Designing a minibinder against an archaeal iron-dependent repressor

The target was an iron-dependent repressor from Archaea, or possibly one domain of it: MLGSRAEDYLEAIYSLSKEKGYAKVMELSEVLNVKPATVSEMLEKLSRMGYVEYKKRSHVKLTEKGVREAMKLREKRNVVIKFLKAIGVPEDVAERDACTIEHVLHPETLRQLRNFVRFVESSPAVNPRWLEHFREFCRTGRHPCKQR

The starting minibinder was: GEEEREKVRKEVIKILKKMLEIAQKADESESEEEREKLHEEFQENAAKLYLLKLNYGVTAKEIKKLAKGIAGDDAELFNLFKRYMSNYLDDFD

The two are predicted to dock like this:
Amino acid sequence: MLGSRAEDYLEAIYSLSKEKGYAKVMELSEVLNVKPATVSEMLEKLSRMGYVEYKKRSHVKLTEKGVREAMKLREKRNVVIKFLKAIGVPEDVAERDACTIEHVLHPETLRQLRNFVRFVESSPAVNPRWLEHFREFCRTGRHPCKQR
Amino acid sequence: GEEEREKVRKEVIKILKKMLEIAQKADESESEEEREKLHEEFQENAAKLYLLKLNYGVTAKEIKKLAKGIAGDDAELFNLFKRYMSNYLDDFD
Repeated sequence: MLGSRAEDYLEAIYSLSKEKGYAKVMELSEVLNVKPATVSEMLEKLSRMGYVEYKKRSHVKLTEKGVREAMKLREKRNVVIKFLKAIGVPEDVAERDACTIEHVLHPETLRQLRNFVRFVESSPAVNPRWLEHFREFCRTGRHPCKQR
Repeated sequence: GEEEREKVRKEVIKILKKMLEIAQKADESESEEEREKLHEEFQENAAKLYLLKLNYGVTAKEIKKLAKGIAGDDAELFNLFKRYMSNYLDDFD
């Protein structure tokens, strides 16, 4: 099982690799705000675990195992972002919080968050009544469904 | 060359057909257990697409265009596919 720091590396490599197929140590050092030597040590660890192809002083590439793991992490992050935005959290705050929350989510919590996001996204209405009621409650402090 | 690019295009189309089928089946399923299995199958195929994108220069725009062609007149299916893919690729929302 990967720790949260190793997960951050996989997500960073995934993001940096999307256009050119690889990431550079210096790019990772800058994005993750750690020394290049620390990056190299983690990349060697990830390589031994089969997540990346890495040789010293070279580019890093995700293996198929690495891509599958990075995609699981990315999906988890995006589910959290979508949930937070749905309840009214601004996008930039939701993105920052999702980066932390994604590492600590129990699989049961993730499953339910995914169900919630799917429920919202599958709605035939752009603004479902329950969401409008929730937003009204946020503005007024009163539950609209109690009004008669 | 051209032969390799055509092989890659055929492989992308094969994966997309499967992913569209998976998305539709998941959307129609009343079994949470089945939906979870289909979710995992979708992720595995998304990873294969990502690797083809990286190794052979297939763009997200090309993938989206091919997926739209496969969905044909079924706009609902294409929109469902885009929602699922948006969790994995930045250009799919």

All structures and binding changes described here are computational predictions, not experimental observations.

The first candidate carried Y88W, in the binder's fourth helix, and was predicted to leave binding about the same. Both rings rested against target M71 and E75. Tryptophan also reached target R74 and traded a hydrogen bond with Y14 for one to the M71 backbone. Binder D90, however, lost its salt bridges to target K18 and R74, which may have offset any gain. The starting design remained the baseline.

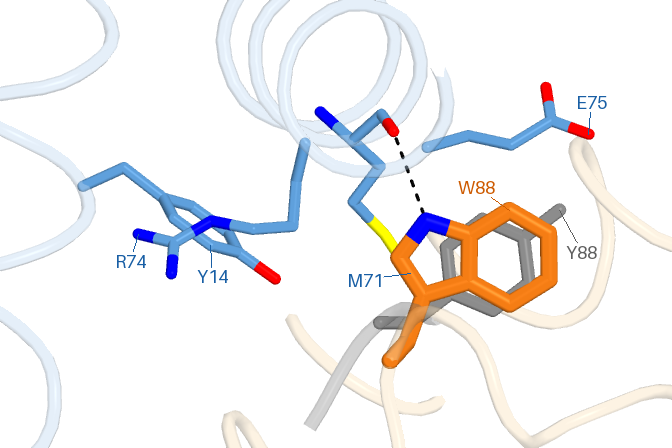
Y88W beside target Y14, M71, R74 and E75, with the old side chain in gray, the new one in orange and target residues in blue. Dashes in these pictures mark polar contacts in a single prediction; only those that persist from model to model count as bonds in the text.

Next came E32D+A46K, both in the second helix, and the pair ranked worse. Aspartate preserved the links to target R111 and N115, and lysine touched target M71 as alanine had. Contacts slipped elsewhere, including that of binder L54 with target G21. This candidate alone could not show which mutation was responsible, and neither was kept.

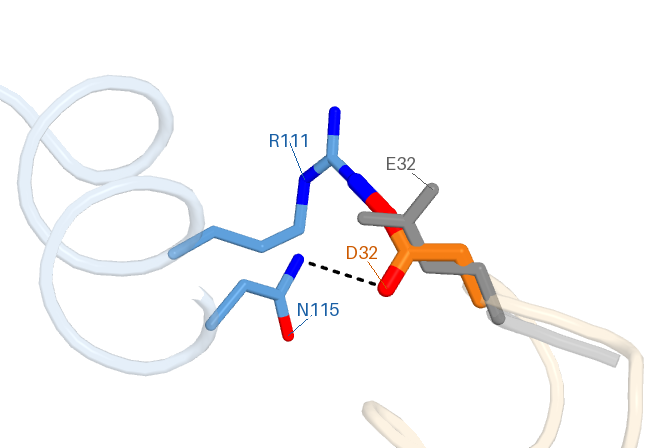
E32D with target R111 and N115.

Y84W, in the fourth helix, ranked level with the baseline and was set aside. Neither aromatic side chain made a lasting contact with the target. Elsewhere, binder A47 gained packing against target V67, while binder H39 lost its packing against target E75 and R114.

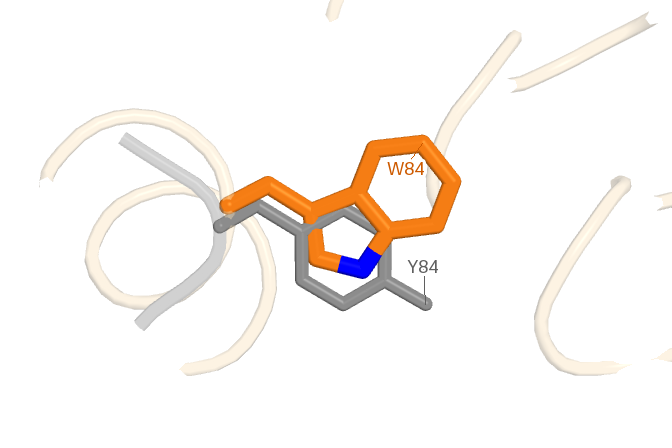
Y84W, with no target residue near enough to be drawn.

With R83I+L89I, in the fourth helix and the loop after it, predicted binding hardly moved. Isoleucine 83 lay against target E121 as arginine had, and isoleucine 89 only grazed target Y14 and M71, much as leucine had grazed Y14. Neither mutation was carried forward.

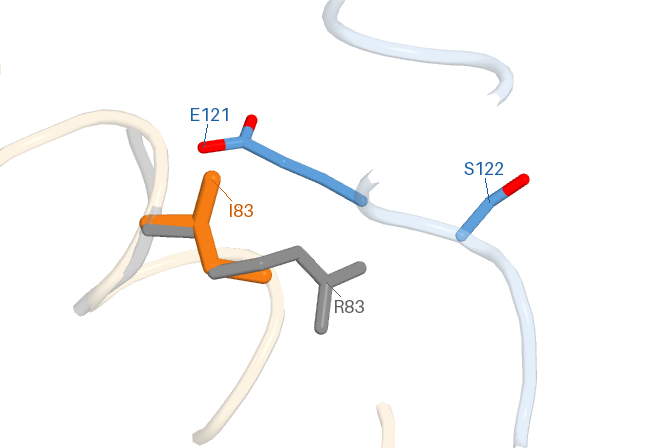
R83I near target E121 and S122.

E32D on its own was expected to bind about as well as the baseline, which stayed in place. The shorter acid kept the salt bridge to target R111 but lost the hydrogen bond to N115, while binder D27 gained a salt bridge to target R118. The earlier setback therefore probably came from A46K, alone or in combination.

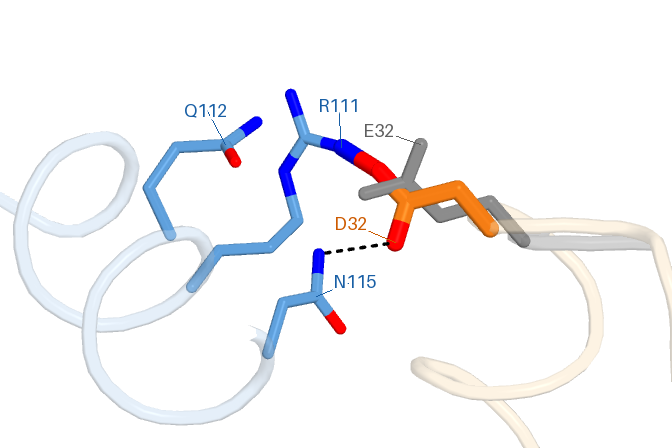
E32D among target R111, Q112 and N115.

N87K, in the fourth helix, made no real difference to the ranking and was not retained. Asparagine had touched target E75 and hydrogen-bonded to N78 and K82, whereas lysine merely brushed N78. Either those polar contacts were worth little, or new packing along the binder's second helix made up for them.

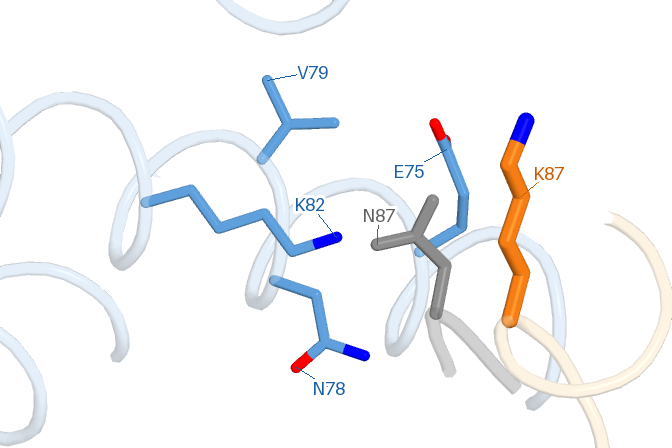
N87K facing target E75, N78, V79 and K82.

The fourth-helix pair Y84W+N87F was predicted to boost binding and became the baseline. Phenylalanine kept the backbone hydrogen bond to target N78 and spread across E75, N78, V79, K82 and V117, while binder W84 now leaned on target R118. Valines and the carbon stems of polar side chains make a good bed for an aromatic ring. Since Y84W alone had been neutral, N87F was the likelier source of the gain, although the two may have cooperated.

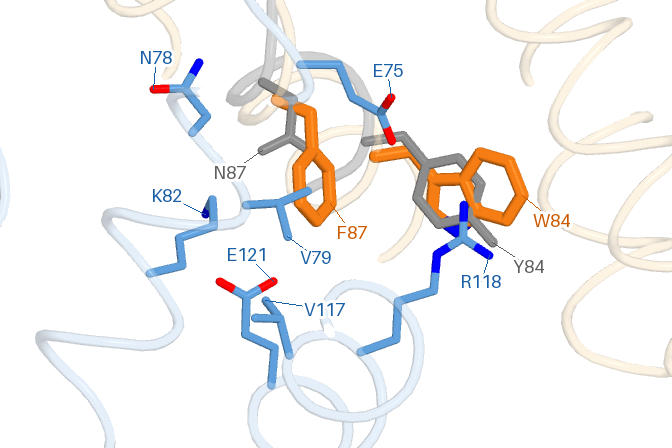
Y84W+N87F with target E75, N78, V79, K82, V117, R118 and E121.

On this new baseline, E32D again left the ranking essentially unchanged. Either acid formed the salt bridge to target R111, suggesting that side-chain length mattered little here. Glutamate stayed.

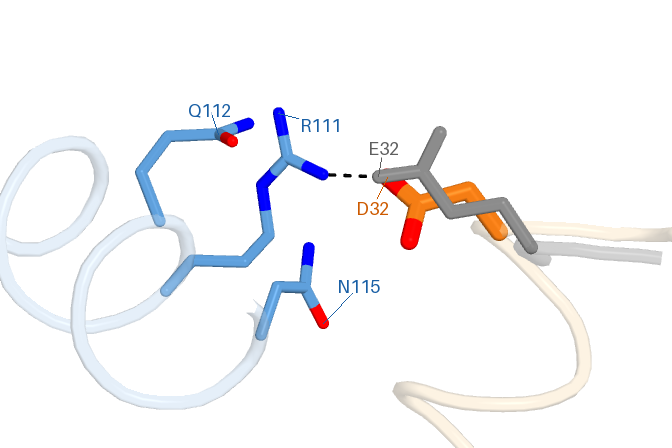
E32D alongside target R111, Q112 and N115.

E44P put a proline in the second helix, and the modelled interface deteriorated. Glutamate's salt bridge to target R68 gave way to simple packing, and contacts shifted along the helix. Proline has neither a charge nor the backbone hydrogen that helical bonding needs, so both the lost ion pair and helix strain could have contributed. The mutation was dropped.

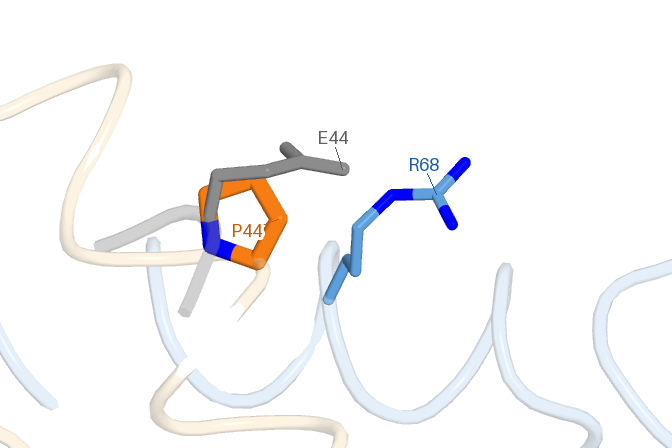
E44P next to target R68.

W84R ranked about the same as the baseline, so tryptophan remained. Packing against target R118 was replaced by a close approach of two positive charges, while binder A46 regained contact with target M71. Tolerance of such an unpromising swap suggested that the earlier gain depended more on binder F87 than on W84.

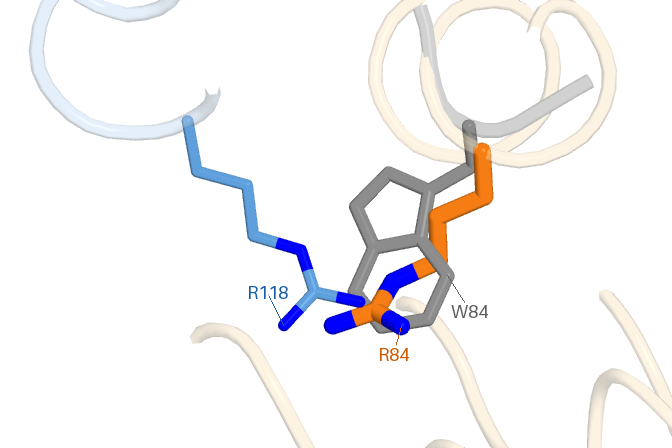
W84R next to target R118.

E36V+L54E, far apart along the second helix, was predicted to diminish binding and was discarded. Valine gave up the salt bridge to target R114 and scarcely reached R111. At binder position 54, packing against target S17 and G21 became a hydrogen bond to the G21 backbone, and nearby binder Y50 lost its hydrogen bonds to target Y14 and K18. Either mutation, or both, could have caused the decline.

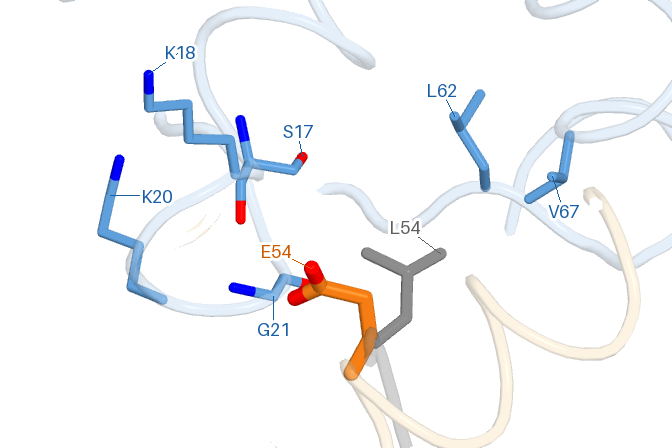
L54E with target S17, K18, K20, G21, L62 and V67.

The candidate with Y50M, in the second helix, was expected to be a stronger binder and took over as the baseline. Tyrosine had hydrogen-bonded to the backbone of target Y14 and K18 and rested against those residues and V67. Methionine instead settled against target M71. A flexible, nonpolar chain may fit this partly greasy patch more comfortably than a rigid ring, though the contacts alone did not explain the gain.

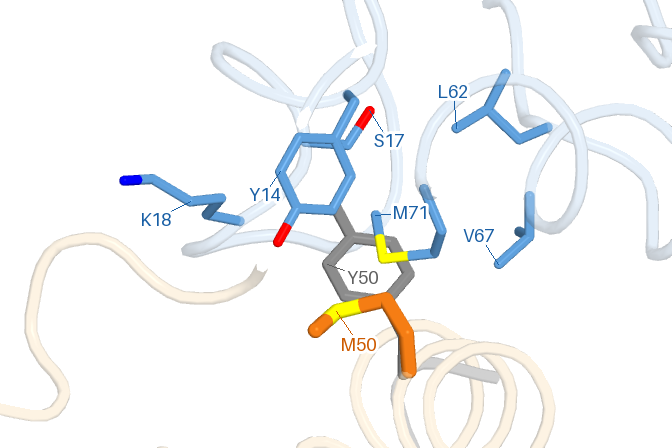
Y50M amid target Y14, S17, K18, L62, V67 and M71.

With H39N, in the same helix, the modelled interface improved, and the mutation was kept. Histidine had hydrogen-bonded to target E75, R114 and R118. Asparagine retained the bonds to E75 and R118 and still lay against R114, while binder E32 recovered its hydrogen bond to target N115. The small amide, which can both donate and accept hydrogen bonds, may have sat more easily among these charged residues.

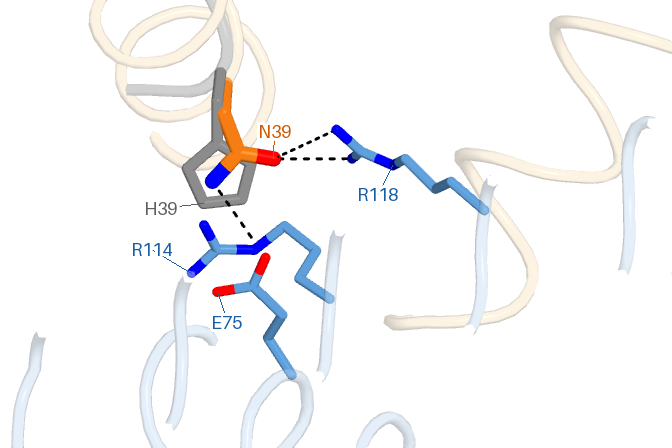
H39N with target E75, R114 and R118.

E36Q had no appreciable effect on predicted binding and was not adopted. In this baseline, glutamate only rested against target R111, and glutamine exchanged that contact for a hydrogen bond to target R114. A negative charge at binder position 36 thus seemed dispensable in this setting.

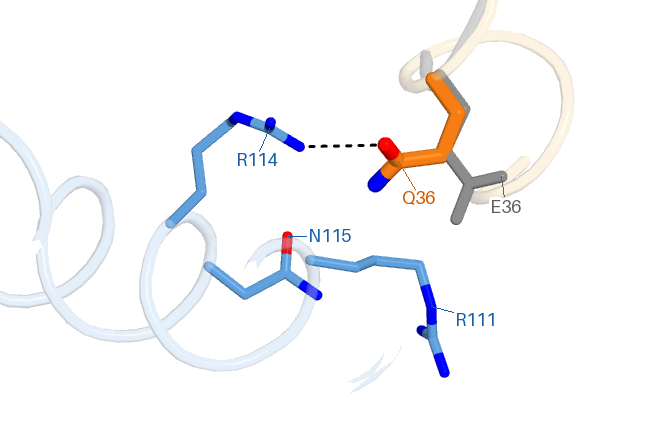
E36Q near target R111, R114 and N115.

K53G, late in the second helix, ranked on a par with the baseline. Removing the side chain erased a hydrogen bond to the backbone of target K18, while binder L51 picked up contact with target V67. That bond apparently contributed little, but lysine stayed.

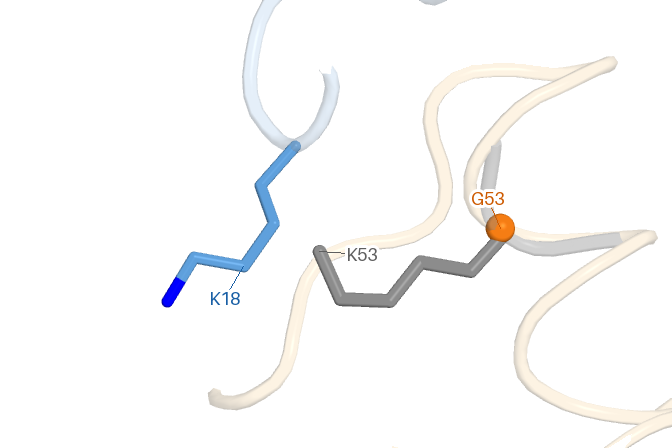
K53G beside target K18.

Y88W was then applied to the current baseline, where it ranked better and was kept. Tryptophan again covered target M71 and E75, and its backbone hydrogen-bonded to target R74 where tyrosine's had bonded to Y14. Binder L89 gained packing on target M71 and binder E44 formed a salt bridge with target R68, although some other polar contacts disappeared. The same mutation had been neutral in the starting design, so its value probably depended on the intervening changes, perhaps the neighboring F87.

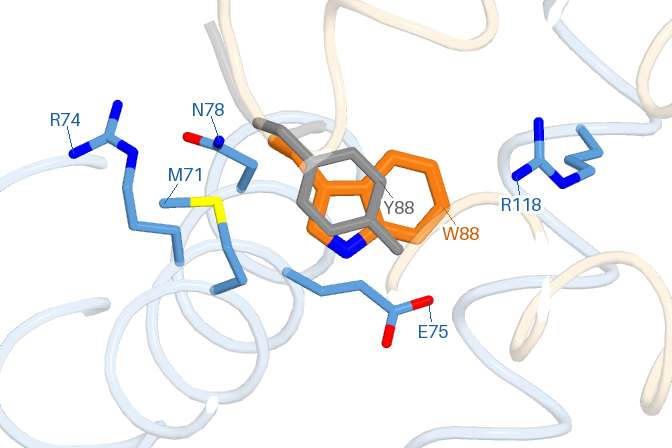
Y88W with target M71, R74, E75, N78 and R118.

D93M, at the binder's C-terminus, was predicted to diminish binding sharply and was rejected. Aspartate had formed salt bridges with target K18 and R74 and a hydrogen bond with Y14, whereas methionine found no stable contact. Distant links also broke, including that of binder N39 with target E75. The acid appeared to pin the tail to a positively charged patch, a job that an uncharged, oily side chain is poorly equipped for.

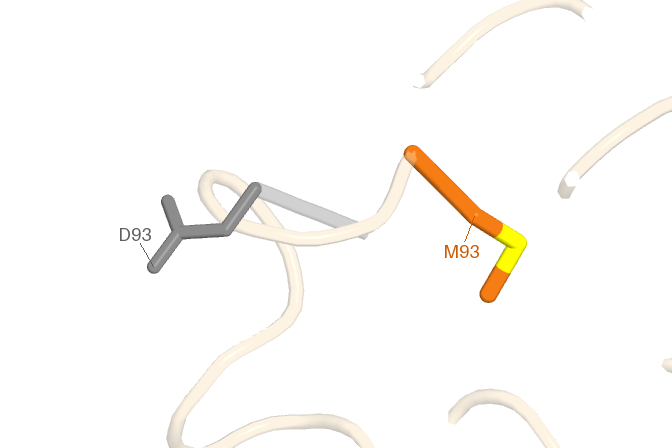
D93M, with the old binder overlaid on the new pose and no target residue near enough to be drawn.

The candidate carrying N39Y was expected to be a much weaker binder, and asparagine was retained. Tyrosine kept a hydrogen bond to target E75 and pressed against E75, R114 and R118, but lost the bond to R118. Farther along the helix, binder Q43 lost contact with target K72, and binder E44 lost its salt bridge to target R68. The bulky ring may have crowded the site and nudged the helix, consistent with asparagine having outranked the larger histidine.

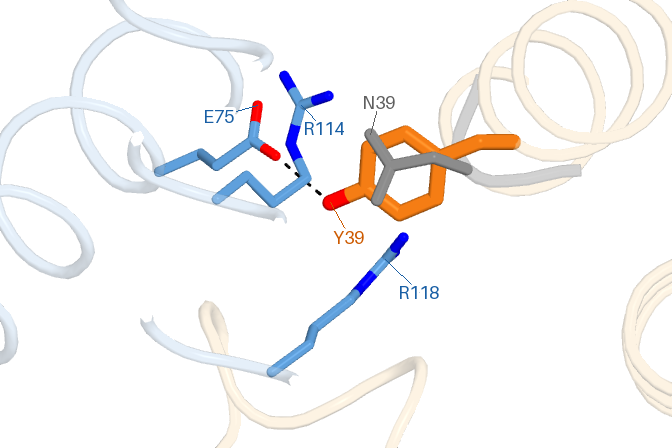
N39Y among target E75, R114 and R118.

The best design overall combined H39N+Y50M+Y84W+N87F+Y88W. It ranked far better than the start, and its interface was predicted with confidence.

Its sequence was: GEEEREKVRKEVIKILKKMLEIAQKADESESEEEREKLNEEFQENAAKLMLLKLNYGVTAKEIKKLAKGIAGDDAELFNLFKRWMSFWLDDFD

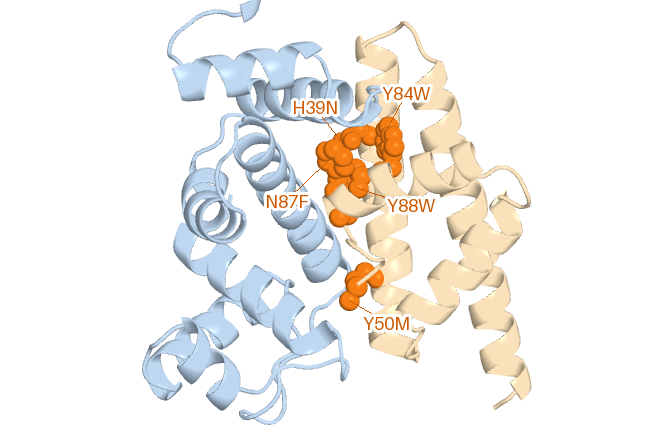
The whole final complex, with the target in pale blue, the binder in pale orange and side chains that differ from the start as orange spheres.

Against this target, the predictions favored a binder presenting two helices and an acidic tail. On the fourth helix, they favored aromatic side chains: phenylalanine at 87, over target V79, V117 and their neighbors, and tryptophan at 88, against target M71 and E75, once the other mutations were present. On the second helix, they favored a small polar residue at 39, bridging target E75 and R118, and a flexible hydrophobic one at 50, which in the final model touched target Y14, K18, V67 and M71.

Around those positions, binder acids met the target's positive charges: D93 with K18 and R74, E44 with R68, and E32 and E36 with R111. Binder positions 32 and 36 accepted conservative swaps, and 53, 83, 84 and 89 tolerated the changes tried. The predictions argued most strongly against a bulky ring at 39 or a hydrophobic replacement for the terminal aspartate. They also disfavored proline at 44, the E36V+L54E pair and, less certainly, lysine at 46.